# Designing a minibinder against a Flavobacteriaceae alpha-glucosidase

The target, alpha-glucosidase from Flavobacteriaceae: MDESRILNSKMGEYITTARRSKNDWFVGSVMNQKGGVLDIDLNFLEEGKIYEVTFYEDTPETDCKTNPPEAYQIRKAKVKKGDVIKANMAPGGGHCMWIKSE

The starting binder: SQEEDLRAFDRNLDIMVRFHDVLERDGDLEEMERVLQEARELLEELQAIEPDSPFVERFRRFVANFFRADIDEKEREIEEARNS

The predicted pose of the binder on its target:
Amino acid sequence: MDESRILNSKMGEYITTARRSKNDWFVGSVMNQKGGVLDIDLNFLEEGKIYEVTFYEDTPETDCKTNPPEAYQIRKAKVKKGDVIKANMAPGGGHCMWIKSE
Amino acid sequence: SQEEDLRAFDRNLDIMVRFHDVLERDGDLEEMERVLQEARELLEELQAIEPDSPFVERFRRFVANFFRADIDEKEREIEEARNS
Repeated sequence: MDESRILNSKMGEYITTARRSKNDWFVGSVMNQKGGVLDIDLNFLEEGKIYEVTFYEDTPETDCKTNPPEAYQIRKAKVKKGDVIKANMAPGGGHCMWIKSE
Repeated sequence: SQEEDLRAFDRNLDIMVRFHDVLERDGDLEEMERVLQEARELLEELQAIEPDSPFVERFRRFVANFFRADIDEKEREIEEARNS
């Protein structure tokens, strides 16, 4: 059973959408050519559960003069309801999270 | 329009969900090869999404980069399995 939510939105500037599949969440974000940081509040997660998140994100070395960015990284961390993720995006870059229930 | 962008993001996320579901499957070499083929098909579905705006097109390209990386990793896993 799937569910979609808009978490952040400002037309022409940024959008963040989350989609739930079974016990997992997938969160995608994009910003305009300026890039920047979005705060993504994980308040949609279930209270009392710990999740493993896989991040798909730009790196500090991402070339902000190209589109798409030339560098990216994948990293893992633990999160819970209420954590705030800082999604740092190079110009023309993006940010994705696969949030898996443990 | 905003509605068109949201629909395009939703299509991208749907394909991402299905892609990760495919990659989570465990199995022997035959199953790994089926996983790879299904992952490649999902990349094709993603690439076939008609762009609604430059904004959404950038997101689609961003997602495609990670699909390709995961497919390359699965290809390496299969090659290692064949050689062991």

Nothing here has been assayed: all structures and effects on binding are computed predictions.

## Variant 1

Do the binder mutations D21→T, E24→V and F59→L leave predicted affinity intact? No, it drops.

In the starting design, our baseline, helix 3's F59 lies against target G28, S29, V30 and C96. On helix 1, E24 pairs with target K100, while D21 has no lasting partner. The variant cannot be placed reliably, perhaps because leucine covers less surface and valine cannot form a salt bridge.

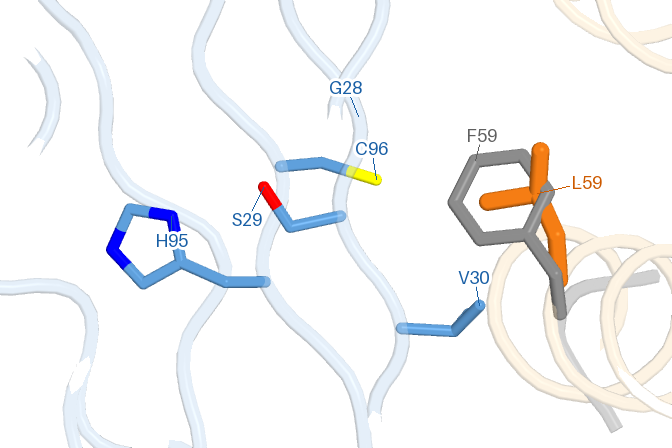
F59→L near target G28, V30 and C96, with the old side chain gray, the new one orange and the target blue. Here and below, any dashes link polar atoms that lie close in one sampled model; the description keeps to bonds found in a majority of the models.

## Variant 2

Is predicted binding tighter, looser or the same with Q2→T, L6→Y, L13→Q and F55→I? Looser.

Binder Q2 hydrogen-bonds to target S9, L6 meets target I6 and I15, and L13 rests on target T17 and R19. Helix 3's F55 spreads across target E13 to I15, V30 and M31. Disturbing them all leaves no dependable pose, and no single culprit.

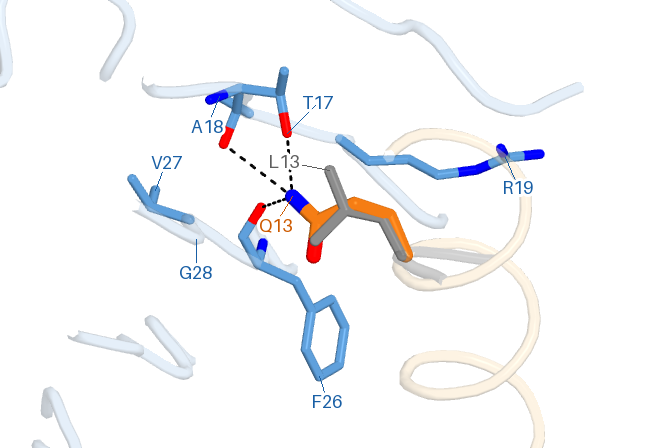
L13→Q beside target T17, R19 and F26.

## Variant 3

Would Q2→M, L6→N and V63→Y tend to improve or spoil modelled binding? They tend to spoil it.

The new pose is uncertain. Methionine cannot keep the binder's hydrogen bond to target S9, and polar asparagine seems a poor partner for target I6 and I15. Tyrosine also adds bulk on helix 3, where V63 only grazes target C96.

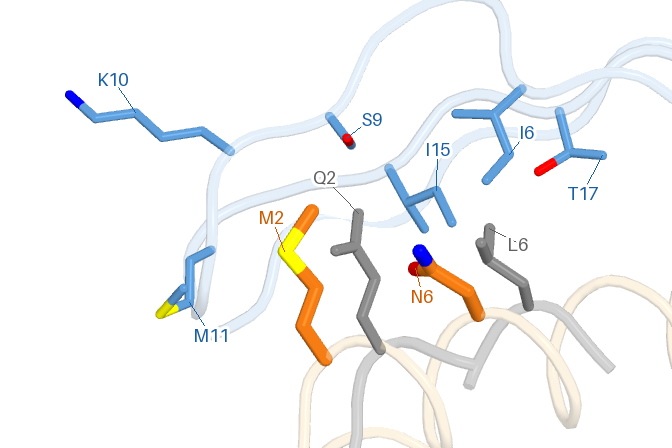
Q2→M and L6→N near target I6, S9, M11 and I15.

## Variant 4

Do Q2→R, H20→E and F62→N raise predicted binding? They don't; they lower it.

Binder H20 sits among target F26, Y56 and W98, hydrogen-bonding to the tyrosine, while F62 covers target G94 to C96. Both rings give way to polar side chains, which may explain why no convincing complex emerges.

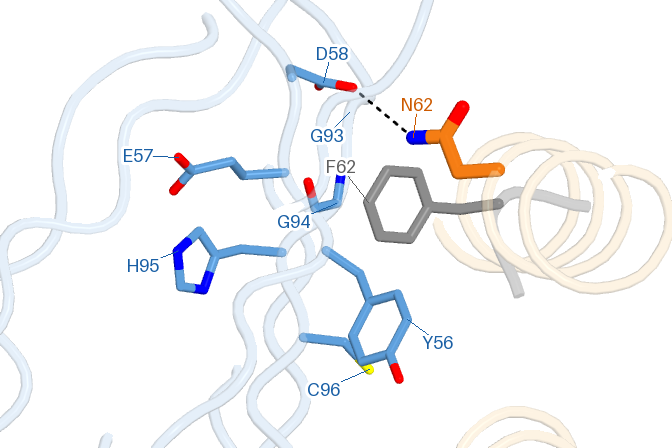
F62→N beside target G94, H95 and C96.

## Variant 5

Is the variant with F9→L, F55→M, R58→A and F62→Y predicted to be a stronger binder? No, it binds about as well.

Binder Y62 keeps the old packing and adds hydrogen bonds to target D58 and nearby backbone. M55 retains most of phenylalanine's partners, and L9 trades target V30 for T17. However, A58 loses target Q33 and scarcely reaches G92. Gains and losses may cancel, so the baseline stays.

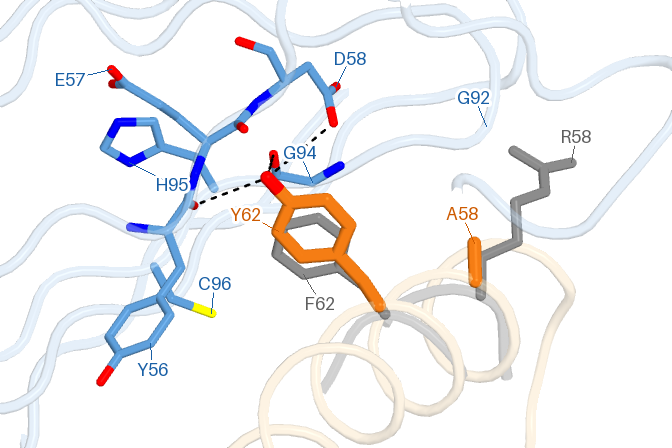
F62→Y and R58→A near target Y56, D58, G92 and H95.

## Variant 6

Does predicted affinity survive Q2→E, F59→G and A69→P? No, it falls.

Glycine removes the binder ring lying over target G28 to V30, and proline replaces an alanine touching target Y72. Both residues tend to destabilize helices, so helix 3 itself may suffer. No trustworthy pose is found.

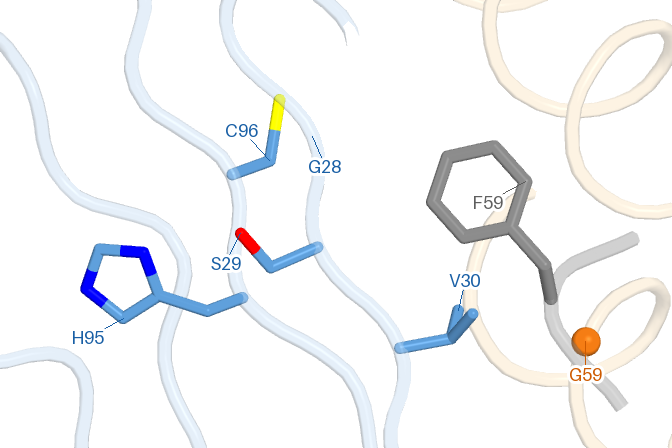
F59→G opposite target G28, S29, V30 and C96.

## Variant 7

What is the verdict on Q2→E, L13→Q, D21→E and F55→W: tighter, looser or the same? About the same, by prediction.

Binder Q13 exchanges packing for hydrogen bonds to target T17 and the F26 backbone, so glutamine alone seems unlikely to explain variant 2. W55 keeps target Y14, V30 and M31, suggesting that this patch accepts large hydrophobic side chains. E2 loses its partners, and E21 just brushes target S21. Nothing is carried forward.

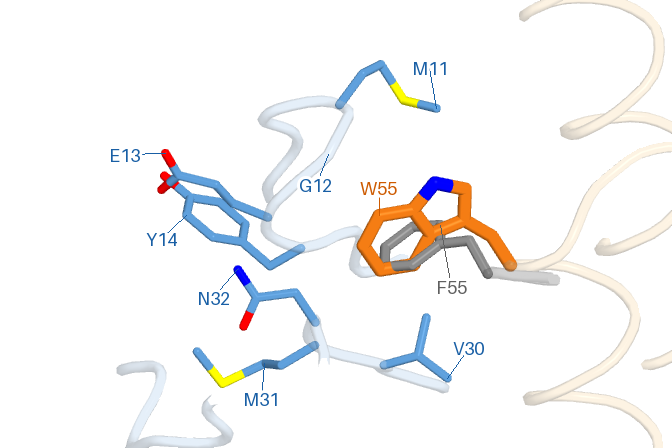
F55→W among target G12, Y14, V30, M31 and N32.

## Variant 8

Are D14→S, H20→D and F62→N expected to help or harm binding? They tend to harm it.

Serine gives up binder D14's salt bridge to target R19, although it also removes a negative charge near target D2. The binder's rings at 20 and 62 disappear too, as in variant 4, and the pose again becomes unreliable.

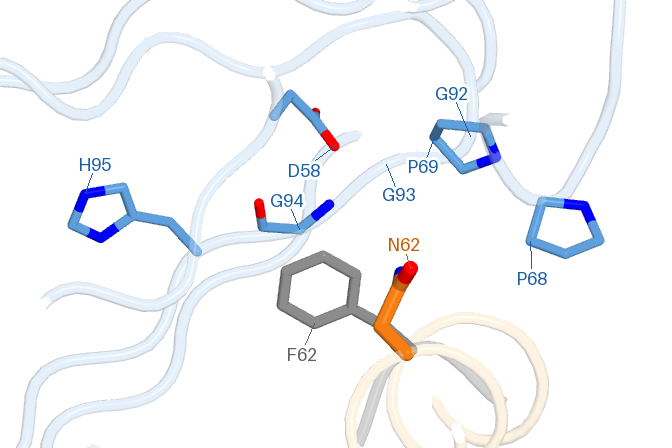
F62→N, with the variant laid onto the earlier design's pose, near target D58, G94 and H95.

## Variant 9

Do L6→N, F55→A and F62→P increase computed binding? They don't; it decreases.

Each strips hydrophobic surface from a binder contact: L6 with target I6 and I15, F55 with the patch around target Y14, and F62 with target G94 to C96. Proline may also kink helix 3. The variant has no credible placement.

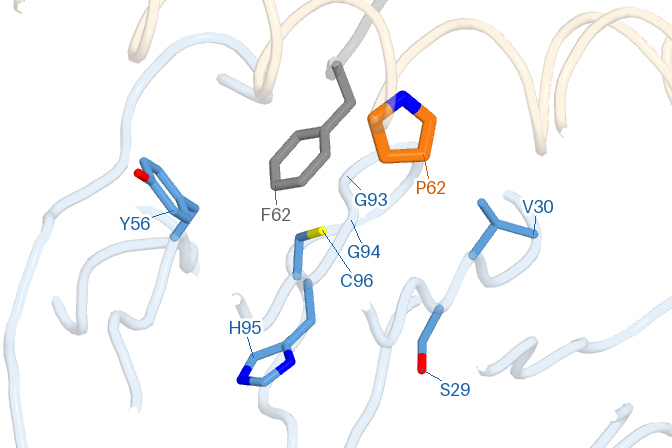
F62→P near target G94, H95 and C96.

## Variant 10

Do S1→K, L6→F and E24→K make a stronger binder in the model? No, a comparable one.

Binder F6 meets target I6 and I15 just as leucine does, while K1 loses a faint touch on target M11. Reversing the charge at binder position 24 swaps a salt bridge with target K100 for one with target D24, so either sign finds a partner. The baseline is unchanged.

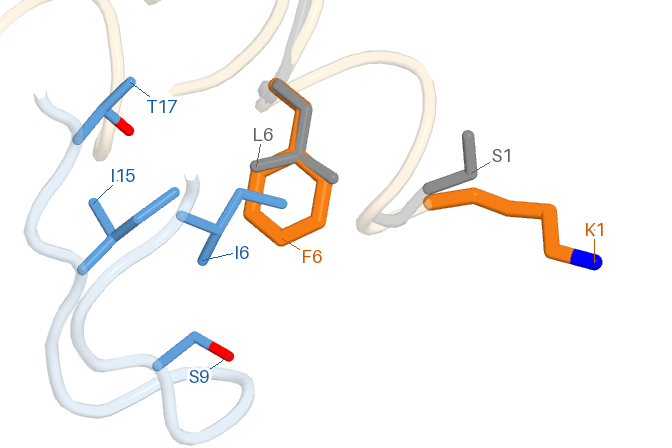
L6→F and S1→K near target I6, S9 and I15.

## Variant 11

Is predicted affinity preserved with D5→I, H20→D and F62→N? No, it declines.

Binder D5 has no steady partner to lose, but the rings facing target W98 and H95 are gone again, and the pose is unresolved. Every variant containing F62→N has fared worse, which casts suspicion on it, although position 20 always changes alongside.

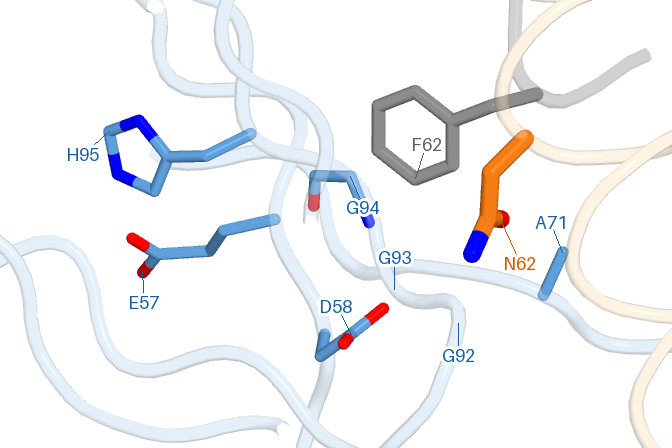
F62→N near target D58, G93, G94 and H95.

## Variant 12

Do Q2→R, E24→K and F62→M give tighter, looser or similar predicted binding? Similar.

Binder R2 preserves glutamine's contacts with target S9 and M11, and K24 again pairs with target D24. M62 loses target C96 but still covers G94 and H95, suggesting that this position can manage without a ring. Binder R61 also gains a salt bridge to target E70, yet the baseline stands.

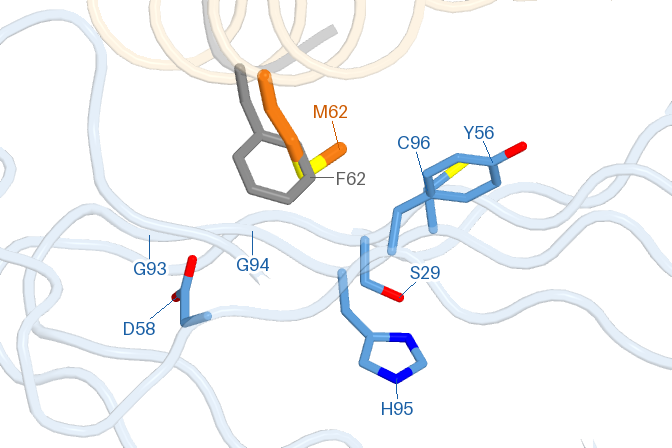
F62→M beside target G94, H95 and C96.

## Variant 13

Would you expect L13→F, F66→I and D70→R to improve or spoil binding? They are predicted to improve it greatly.

Binder F13 keeps leucine's contacts with target T17 and R19 and extends to F26, plausibly filling more of the strand surface. On helix 3, I66 stays on target Y56, gives up I74, reaches C96 and forms a backbone hydrogen bond to Y72. Where binder D70 had no regular partner, the longer R70 packs against target Y56 and hydrogen-bonds to it.

The credit cannot be divided, and all three mutations enter the new baseline.

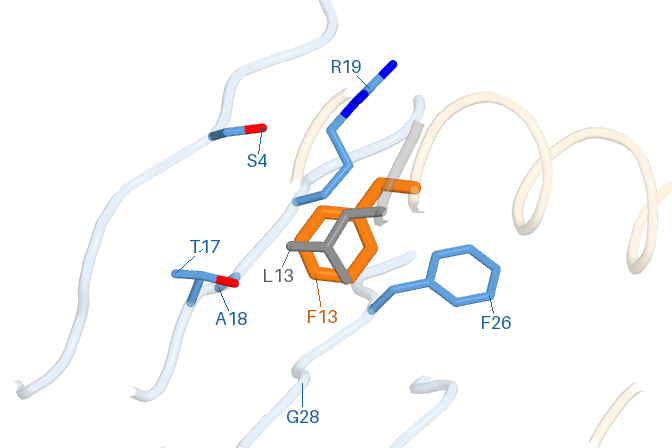
L13→F among target T17, R19, F26 and G28.

## Variant 14

Do D5→I, V17→R, H20→D and P51→V raise predicted binding? They do.

Binder R17 keeps target F26 and trades S21 for W98; arginine's long, flat-ended side chain suits aromatic neighbors. D20 loses target F26 but retains W98 and the hydrogen bond to Y56. I5 still only skims target I15, and V51, in a loop, stays clear of the target. Binder F13 meanwhile shifts from target T17 onto V27 and G28.

All four mutations join the baseline. H20→D also appears in weaker variants 8 and 11, so its effect may depend on context, or F62→N may be at fault there.

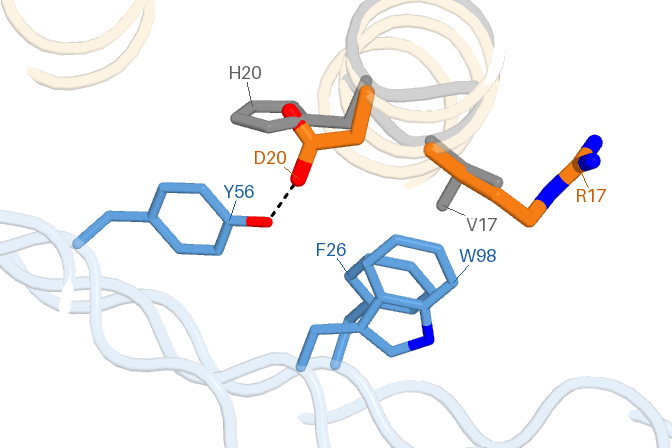
H20→D and V17→R near target F26, Y56 and W98, with the old binder laid onto the new pose.

## Variant 15

Is the variant with I5→W, R17→F, R58→W and F62→L a stronger binder? No, it is predicted to be far weaker.

Large rings replace binder I5 near target I15, R17 on target F26 and W98, and R58 on target V30. Leucine shrinks the side chain covering target Y56 and G93 to H95. With no reliable pose, crowding and lost packing remain guesses, but added aromatic bulk is no guarantee of a gain.

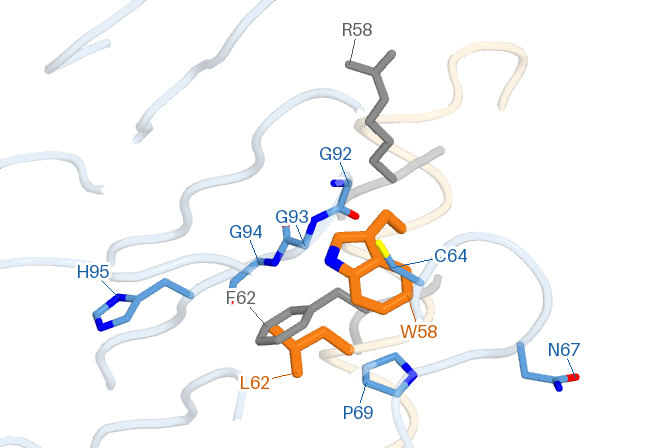
R58→W and F62→L near target N67, G92, G94 and H95.

## Variant 16

Do F9→M, R17→N and R61→E leave modelled affinity intact? No, it drops sharply.

Binder M9 keeps target T17 and adds G28, but the shorter N17 holds only target F26, losing W98. E61 loses a glancing contact with target G92. Elsewhere, binder D10 loses its salt bridge to target R19, and D20 its packing on target Y56. These scattered losses suggest a loosened helix 1.

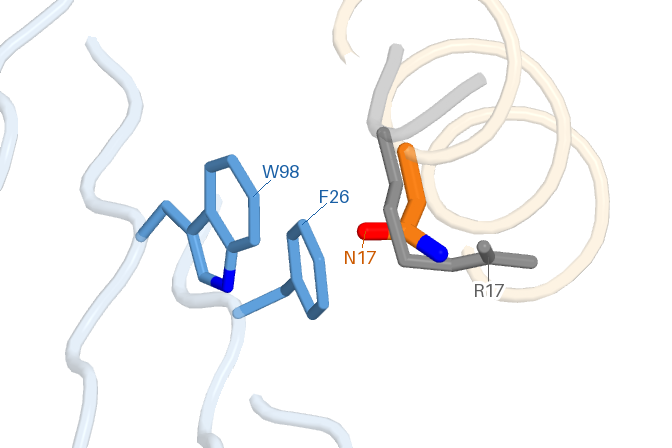
R17→N beside target F26 and W98.

## Variant 17

How do F9→W, D10→E, F59→N and R61→Y leave predicted binding: tighter, looser or the same? Much looser.

The pose is too doubtful to interpret. Tryptophan may crowd target T17, and glutamate may overshoot binder D10's links to target S4 and R19. Y61 replaces a marginal contact. Asparagine removes the binder's ring from target G28, V30 and C96; every replacement of F59 has accompanied a loss, though never alone.

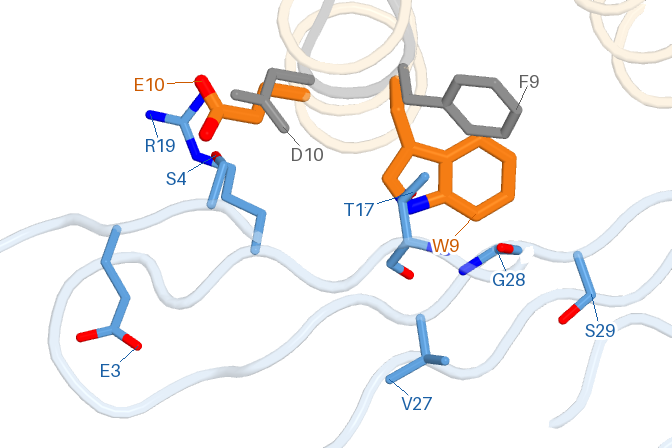
F9→W and D10→E, with the variant laid onto the earlier design's pose, near target S4, T17 and R19.

## Variant 18

Do F13→W, R17→D, F62→Y and A69→L tend to improve or spoil predicted binding? They tend to spoil it badly.

No clear pose survives. Tryptophan may be too large for binder F13's site among target R19, F26 to G28 and C96. Aspartate lacks arginine's reach toward target W98, and leucine adds bulk against target Y72. F62→Y is tolerated in variant 5, making it a less likely cause, although the baseline has since changed.

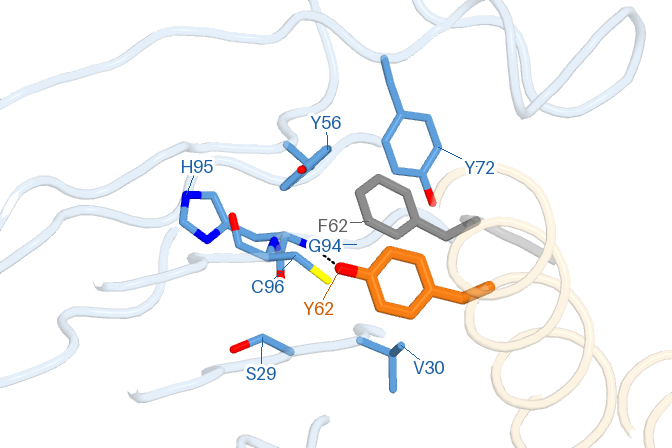
F62→Y near target Y56, G94, H95 and C96.

## Variant 19

Do R7→E, G27→R and V63→L raise predicted binding? They do.

None of these binder positions, on helix 1, a loop and helix 3 respectively, holds a steady target contact before or after. Binder M16 picks up packing on target F26, but the contacts do not otherwise explain the gain. All three mutations are kept.

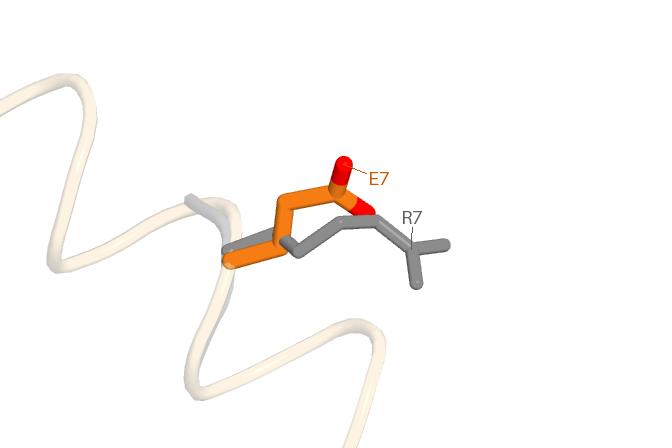
R7→E, with no target residue close enough to be drawn.

## What this target wants from a binder

Variant 19 is the best design overall. It combines the mutations of variants 13, 14 and 19, has a confidently modelled interface, and is predicted to bind far better than the start.

Its sequence: SQEEILEAFDRNFDIMRRFDDVLERDRDLEEMERVLQEARELLEELQAIEVDSPFVERFRRFLANIFRARIDEKEREIEEARNS

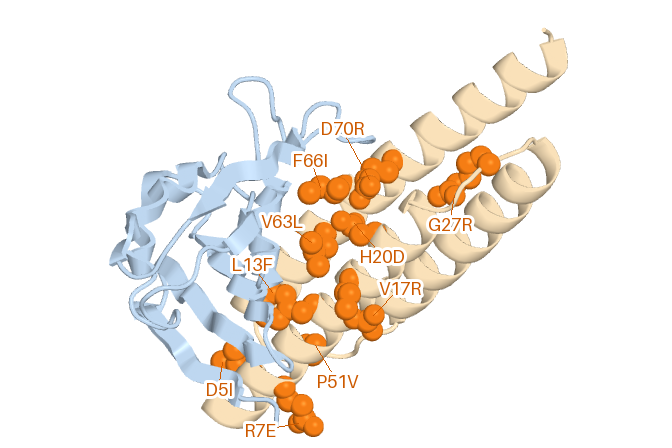
The final complex, with the target pale blue, the binder pale orange and side chains that differ from the start as orange spheres.

The predictions favor two helices spreading hydrophobic side chains across the target's strands, with polar contacts around them. Because mutations always come in groups, each preference is an inference.

On binder helix 1, they favor a hydrophobic residue at 6 against target I6, and F13 over target R19 and F26 to G28, supported by F9 and M16. The long R17 reaches target F26 and W98, while D10 and D20 hydrogen-bond to target S4 and Y56 respectively.

On helix 3, they favor keeping F59 over target G28, V30 and C96. Binder position 55, near target Y14, and position 62, near target G94 and H95, suit phenylalanine, with methionine tolerated at either in the starting background. I66, A69 and R70 gather around target Y72, which also hydrogen-bonds to binder E73.

The predictions discourage smaller residues at binder position 59, asparagine at 6 or 62, short polar side chains at 17, proline within helix 3, and adding several bulky rings at once. Extra hydrogen bonds or salt bridges do not necessarily bring a predicted gain, whereas positions outside the interface can still be worth exploring.